# Mutating a nanobody against sirohydrochlorin chelatase

The starting design is a nanobody modelled against sirohydrochlorin chelatase from *Phycicoccus*, held mostly through its CDR3 loop.

Target: MTAAHALVLVAHGTRSPIGRARVRELVDGVRMLAPHRRVLLAHVDVEEPRVGDLLAHEGESADVVPLFLSAGVHVRQDVLDAARDVHGARVLEHLGMRPVITDLLVEAAQTLRGSGPVVLASAGSSNDRARAEVQALGERLAERLGREVMVGFVGGPGPSVEAAIATASAAEGIVTHLLAPGLFADLVAKHAGAQGIPVTAPLLDTDHGRAAVARDIVAHVAAAV

Starting nanobody: QVKLQESGGGLVQPGESLTLSCAVSVRGLIILALGWYRQAPGKQREMVASIYNYGSIDYLDSVKGRFTVSRDNTKNTVKLQMNSLKPEDTAIYYCNALAMNDGGEKDYWGQGTQVTVSS

The predicted pose of the binder on its target:
Amino acid sequence: MTAAHALVLVAHGTRSPIGRARVRELVDGVRMLAPHRRVLLAHVDVEEPRVGDLLAHEGESADVVPLFLSAGVHVRQDVLDAARDVHGARVLEHLGMRPVITDLLVEAAQTLRGSGPVVLASAGSSNDRARAEVQALGERLAERLGREVMVGFVGGPGPSVEAAIATASAAEGIVTHLLAPGLFADLVAKHAGAQGIPVTAPLLDTDHGRAAVARDIVAHVAAAV
Amino acid sequence: QVKLQESGGGLVQPGESLTLSCAVSVRGLIILALGWYRQAPGKQREMVASIYNYGSIDYLDSVKGRFTVSRDNTKNTVKLQMNSLKPEDTAIYYCNALAMNDGGEKDYWGQGTQVTVSS
Repeated sequence: MTAAHALVLVAHGTRSPIGRARVRELVDGVRMLAPHRRVLLAHVDVEEPRVGDLLAHEGESADVVPLFLSAGVHVRQDVLDAARDVHGARVLEHLGMRPVITDLLVEAAQTLRGSGPVVLASAGSSNDRARAEVQALGERLAERLGREVMVGFVGGPGPSVEAAIATASAAEGIVTHLLAPGLFADLVAKHAGAQGIPVTAPLLDTDHGRAAVARDIVAHVAAAV
Repeated sequence: QVKLQESGGGLVQPGESLTLSCAVSVRGLIILALGWYRQAPGKQREMVASIYNYGSIDYLDSVKGRFTVSRDNTKNTVKLQMNSLKPEDTAIYYCNALAMNDGGEKDYWGQGTQVTVSS
């Protein structure tokens, strides 16, 4: 049997132990669905292995899937740079552009009672296009929910989560636009708690979310052939 | 850009104290945490103390009660007061900043300062 074509999942990296666990559980789900592939996990920063080091040790072609909900130019470029030096590596669309993410966010938002405004809380980016991607997602959610959706960022330029709550004028909940538990999710939950409103879990913090994302990754890679 | 410059390391006897200081220069980034890590020869780098931007402070269990991390936002410094030093505290100590990186996290490191506690 020839060596399996590698499937490299690239996470940001986090210092959060539970965030790390949720990502590894996603990777395990992908392995179960693609048992004949060499499924590997790499990171942009904070955790090892780094994507550049891992890809340098692969001898053959690899499919590279960025596990990013919103990819700024720098993070996307880091993955592209790492892959450029490896013969036969190709980088697929980052997770945040996939319809499964919108579907999961709609499902999460539907657990929030009422028909009034909600806040879509995202990590943030210095990149204008990355922030516009989240704003466009907020517009799609508003259409699908029939509710006003105000976008707020944990950090960086653009409206803060706090400002988005104030702009919504009686926000009824926060929809969390984050993959995993960690520092950003804790900050979003803190804002929700300060206002006494509910907040949805990060997408990989539920069994359903992890299973849906794992299925999408495998389907995405299969279709890209 | 992040620049981190440590000072205050040195050679001390068991039971003595040292204060490490780190000058922090940040431009164009959101800092999530500042703190100190250490690495002894042949061992993994480990967190000693971190101050998060939302106010919480974490310490390595073995240094609780002996070490105190503090931050001066007006002087852009982070300090580590190390009391009751033991030979096991011998390591290179690194100033660390955790910054936001396009929806993720990124570590920045100083050059390190040696702390040696005589055995």

Numbering is sequential along each chain, with no antibody scheme. The nanobody's Tyr37, Asn96, Leu98 and Asp107 surround target Arg15, while its Leu32, Tyr52, Tyr54 and Met100 cover a hydrophobic patch of target Leu183, Phe184 and Leu187.

All structures and binding effects here come from computation, not experiment. Each mutant is built on, and compared with, the best design so far: the template.

## Asparagine for Ile30, phenylalanine for Met100, tyrosine for Gly104

With these three mutations included, the nanobody is predicted to fall far behind the template. Ile30 originally touches target Gly156, Met100 lies against target Gly124, Gly155 and Phe184, and Gly104 makes little contact. The mutant cannot be placed reliably, and no single mutation can be blamed.

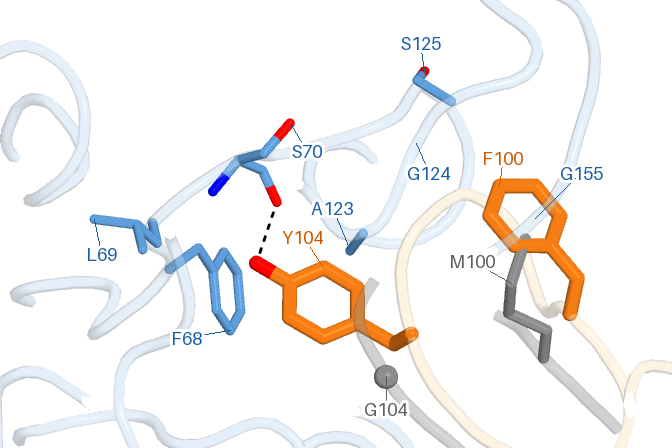
Phenylalanine for Met100 and tyrosine for Gly104 (old side chains gray, new orange), with target Phe68, Ser70, Gly124 and Gly155 in blue. These views use one predicted model apiece and draw its polar contacts as dashes; the description keeps to bonds found in a majority of the models.

## Leucine for Tyr52

Putting leucine in place of Tyr52 is expected to weaken binding. Both side chains rest on target Leu183, so the contacts leave the loss unexplained.

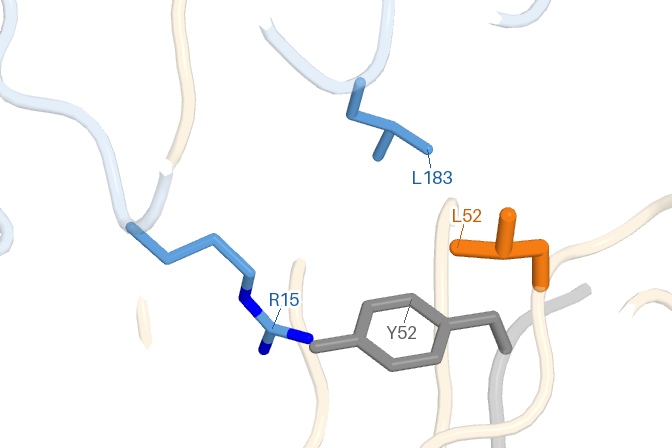
Leucine for Tyr52, with target Arg15 and Leu183.

## Tyrosine for Asp107

Against the template, tyrosine in place of Asp107 ranks far lower for predicted binding. Aspartate forms a salt bridge with target Arg15, and its backbone hydrogen-bonds to target Asp45. The mutant has no dependable pose, suggesting that the bridge outweighs any repulsion between the two aspartates.

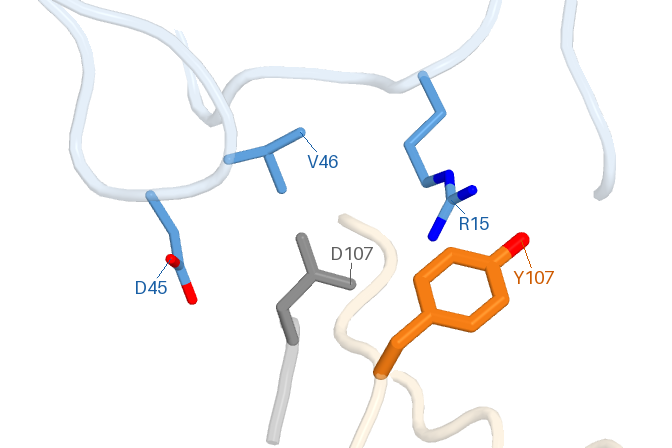
Tyrosine for Asp107, with target Arg15, Asp45 and Val46.

## Asparagine for Leu98

With asparagine in place of Leu98, the nanobody is predicted to underperform the template. Either residue touches target Arg15, but nanobody Asp107 loses its backbone hydrogen bond to target Asp45. Nonpolar leucine may support this stretch of loop better.

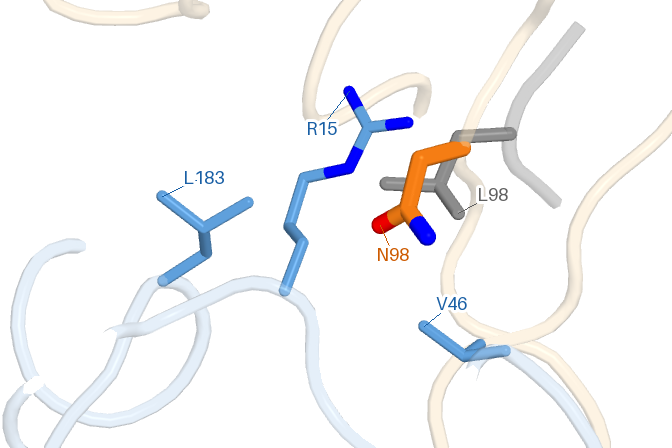
Asparagine for Leu98, with target Arg15, Val46 and Leu183.

## Tyrosine for Asn101

Introducing tyrosine in place of Asn101 is expected to tighten binding. Asparagine only grazes the surface, whereas tyrosine lies against target Val44, His74 and Val75 and hydrogen-bonds to Asp78. A ring with a polar tip seems to suit this mixed patch, even though nanobody Glu105 loses its hydrogen bond to target Thr14. This mutant becomes the template.

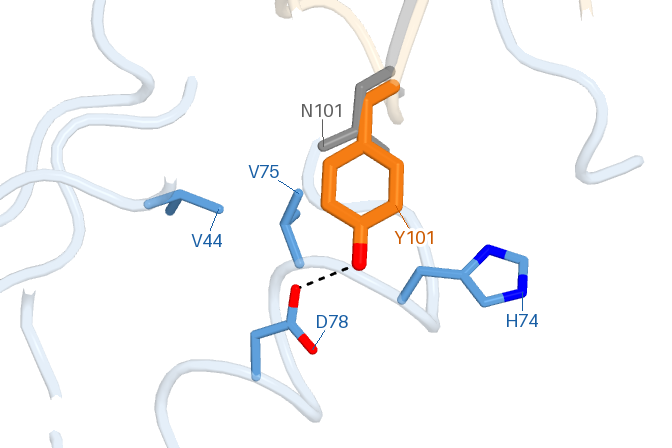
Tyrosine for Asn101, with target Val44, His74, Val75 and Asp78.

## Serine for Asp102

Compared with the new template, serine in place of Asp102 ranks much lower for computed binding. Aspartate nestles against target Gly72 and hydrogen-bonds to the backbone of His74 and Val75, near the start of a helix, where negative charge is often favorable. Short, neutral serine probably cannot substitute, and no convincing complex emerges.

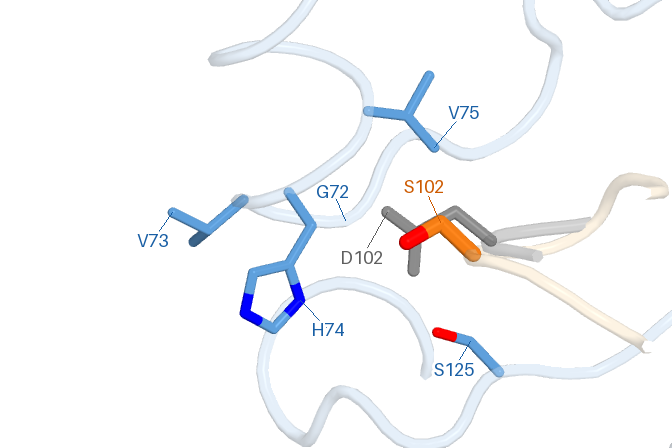
Serine for Asp102, with target Gly72, His74, Val75 and Ser125.

## Threonine for Glu105

With threonine in place of Glu105, the nanobody is predicted to trail far behind, and its placement becomes uncertain. In this template glutamate only brushes target Thr14, Arg15 and nearby residues, so its contacts do not account for so large a drop.

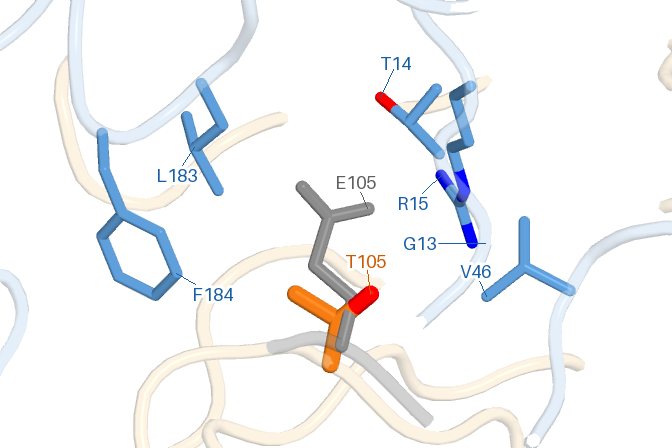
Threonine for Glu105, with target Thr14, Arg15 and Val46.

## Tryptophan for Gly104

Putting tryptophan in place of Gly104 is expected to weaken binding sharply. Glycine skims target His12 and Phe184, and the mutant finds no reliable fit. The loop may need glycine's small size or backbone freedom.

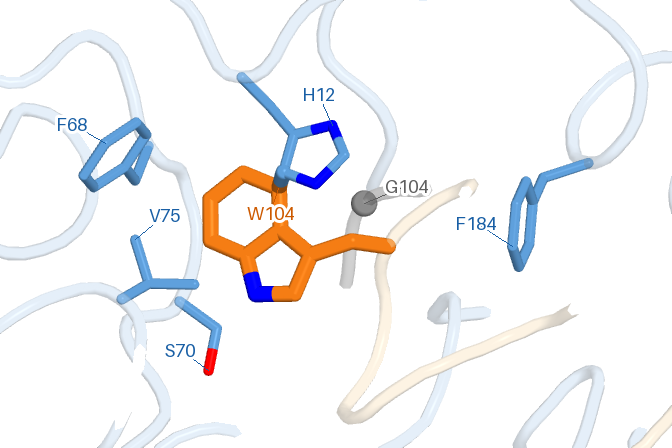
Tryptophan for Gly104, with target His12, Phe68 and Phe184.

## Phenylalanine for Ile30

Set against the template, phenylalanine in place of Ile30 ranks higher for predicted binding. Isoleucine hardly reaches target Gly155 and Gly156, while the larger ring settles on Val154 and Gly155, plausibly covering that loop better. Nanobody Tyr52 also gains contact with target Arg15, and nanobody Glu105 regains its bond to target Thr14. This mutant becomes the template.

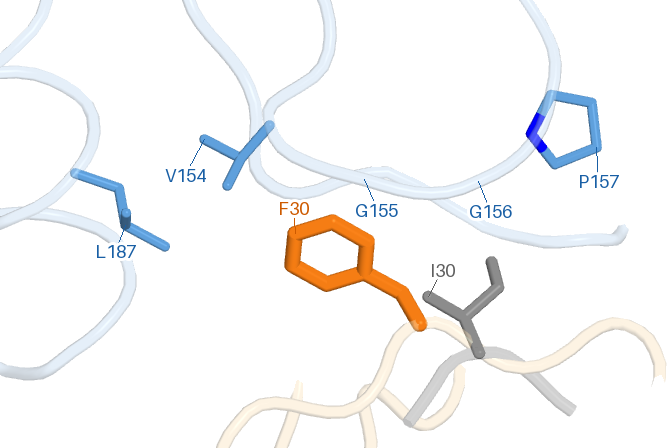
Phenylalanine for Ile30, with target Val154, Gly155 and Gly156.

## Arginine for Tyr101

With arginine in place of Tyr101, predicted binding tracks the template closely. Arginine keeps contact with target His74 and forms a salt bridge with Asp78, perhaps offsetting the packing lost on Val44 and Val75. The template keeps tyrosine.

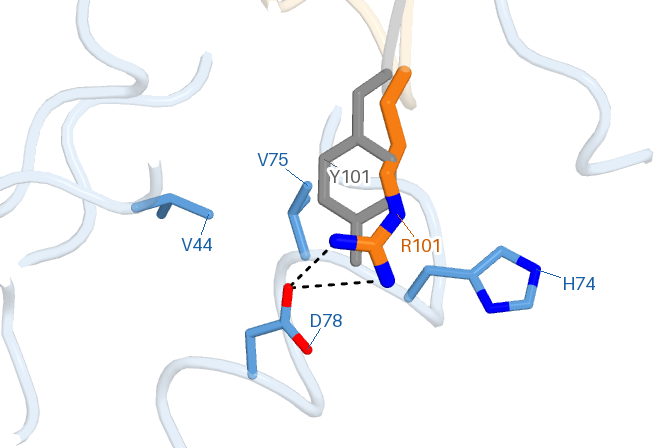
Arginine for Tyr101, with target Val44, His74, Val75 and Asp78.

## Tyrosine for Gly104

Introducing tyrosine in place of Gly104, this time alone, is expected to make binding far weaker. Unlike glycine, it packs against target His12 and Phe68 and hydrogen-bonds to the backbone of Leu69 and Ser70. Yet nanobody Phe30, Tyr52 and Tyr101 lose contact with target Val154, Arg15 and Val44, respectively. Accommodating the ring appears to disturb the wider interface.

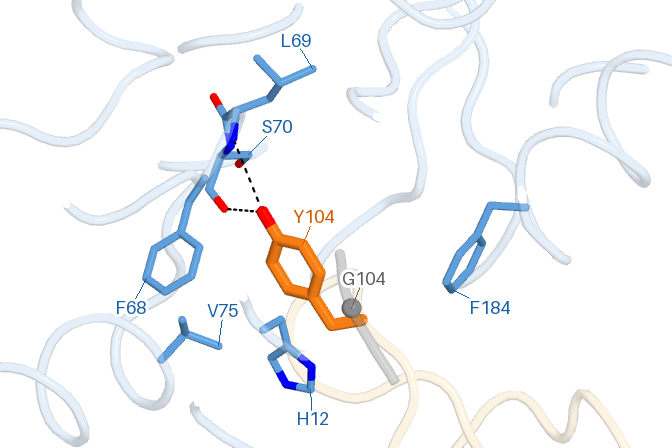
Tyrosine for Gly104, with target His12, Phe68, Leu69 and Ser70.

## Tryptophan for Tyr52

Relative to the template, tryptophan in place of Tyr52 ranks far lower for modelled binding. It still touches target Leu183 but leaves Arg15. Nanobody Ser50 loses its hydrogen bond to that arginine, and nanobody Phe30 slips off target Val154. Since leucine also falls short, this position seems to prefer tyrosine's particular shape or hydroxyl.

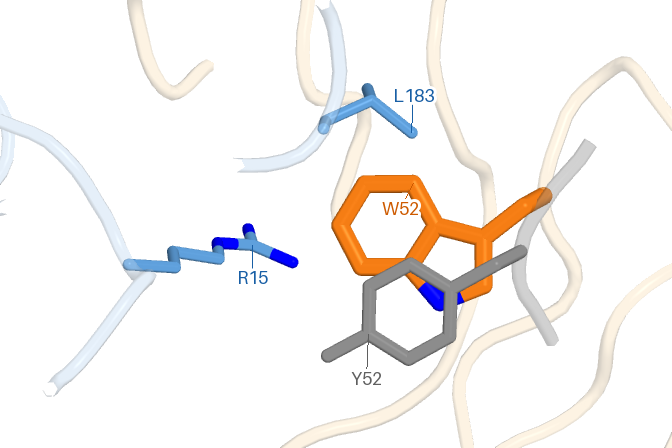
Tryptophan for Tyr52, with target Arg15 and Leu183.

## Threonine for Tyr54, serine for Met100, arginine for Tyr101

Carrying these three mutations, the nanobody is predicted to underperform the template. Thr54 trades target Leu183 for His191, and Arg101 pairs with target Asp78 but lacks tyrosine's packing. Ser100 merely grazes target Phe184, giving up methionine's hold there and on Gly124 and Gly155. That is a plausible cost, though the serine mutation is not isolated.

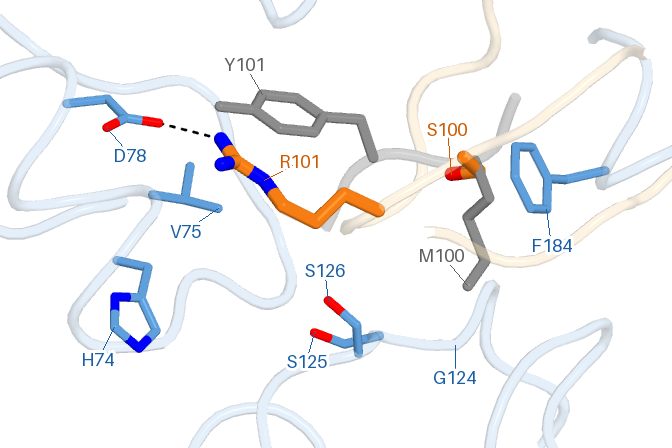
Arginine for Tyr101 and serine for Met100, with target Asp78, Gly124, Ser126 and Phe184.

## Tryptophan for Tyr52, aspartate for Asn53, tryptophan for Leu98

Adding these mutations together is expected to weaken binding greatly. Tyr52 and Leu98 both flank target Arg15 in the template, while Asn53 scarcely meets target Leu187. The mutant gives no trustworthy pose. Tryptophan at 52 is already damaging alone, so the other mutations' effects remain unclear.

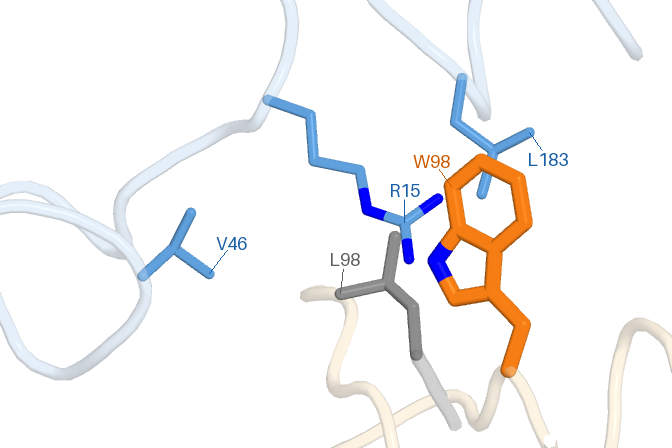
Tryptophan for Leu98, with target Arg15, Val46 and Leu183.

## Threonine for Tyr54

Benchmarked against the template, threonine in place of Tyr54 ranks about equally for predicted binding. It keeps contact with target Leu187 while losing Leu183, suggesting that the ring is dispensable. The template is unchanged.

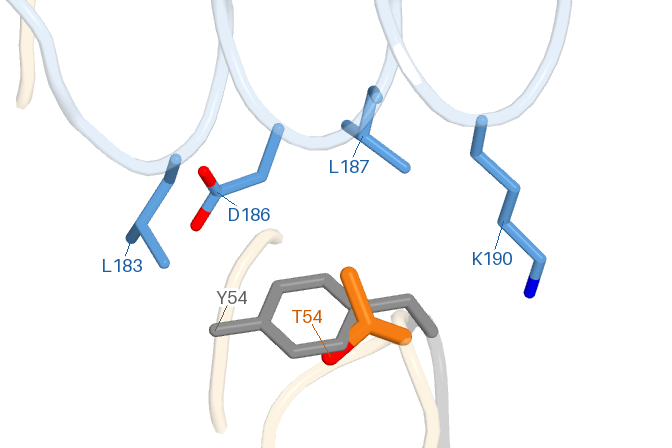
Threonine for Tyr54, with target Leu183 and Leu187.

## Valine for Asn53, methionine for Tyr54, aspartate for Asn96

With these three mutations, the nanobody is predicted to outbind the template. Val53 rests on target Leu187, which asparagine hardly reaches. Met54 leaves target Leu183 and stretches along Asp186, Leu187 and Lys190. Asp96 turns a hydrogen bond with target Arg15 into a salt bridge. Both packing and charge pairing may help, but the credit belongs to the set, which is carried forward.

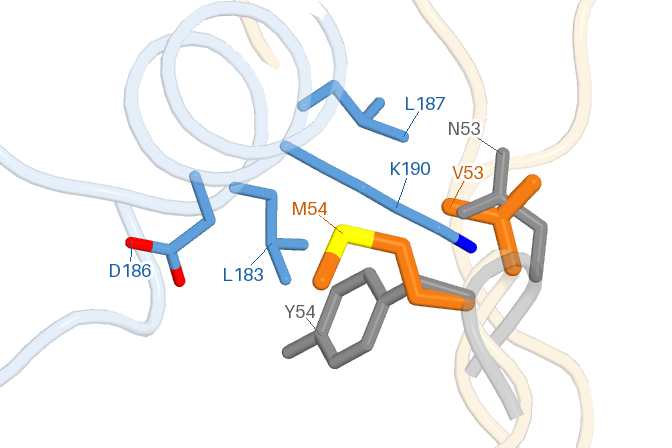
Methionine for Tyr54 and valine for Asn53, with target Asp186, Leu187 and Lys190.

## The final design and what this target wants

The best design combines Phe30, Val53, Met54, Asp96 and Tyr101. It ranks far above the start for predicted binding, with a confidently modelled interface.

Final nanobody: QVKLQESGGGLVQPGESLTLSCAVSVRGLFILALGWYRQAPGKQREMVASIYVMGSIDYLDSVKGRFTVSRDNTKNTVKLQMNSLKPEDTAIYYCDALAMYDGGEKDYWGQGTQVTVSS

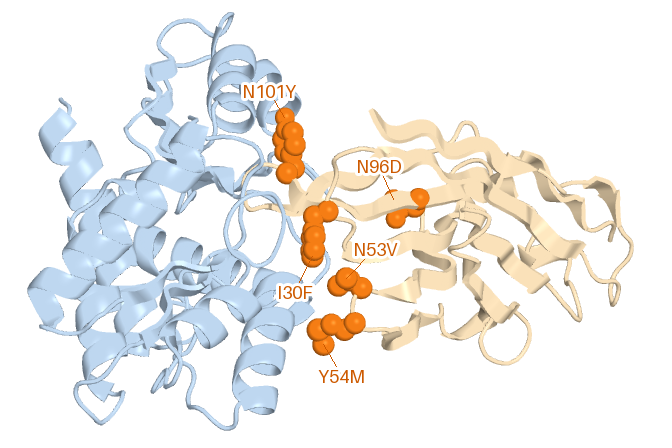
The final complex, target pale blue and nanobody pale orange, with side chains that differ from the start as orange spheres.

The predictions favor enclosing target Arg15 with acidic nanobody residues at 96 and 107, hydrogen bonds from Tyr37 and Ser50, and nonpolar Leu98. On the target's Leu183 helix, they favor hydrophobic cover from nanobody Leu32, Tyr52, Val53 and Met100, with some latitude at 54. Elsewhere on the nanobody, they favor an aromatic ring at 30, tyrosine or arginine at 101 to reach target Asp78, and aspartate at 102 to grip the target backbone.

They argue against bulky rings at nanobody position 104, leucine or tryptophan at 52, asparagine at 98, and removing the acids at 102, 105 or 107. New contacts appear to pay off only when the surrounding interface stays largely intact.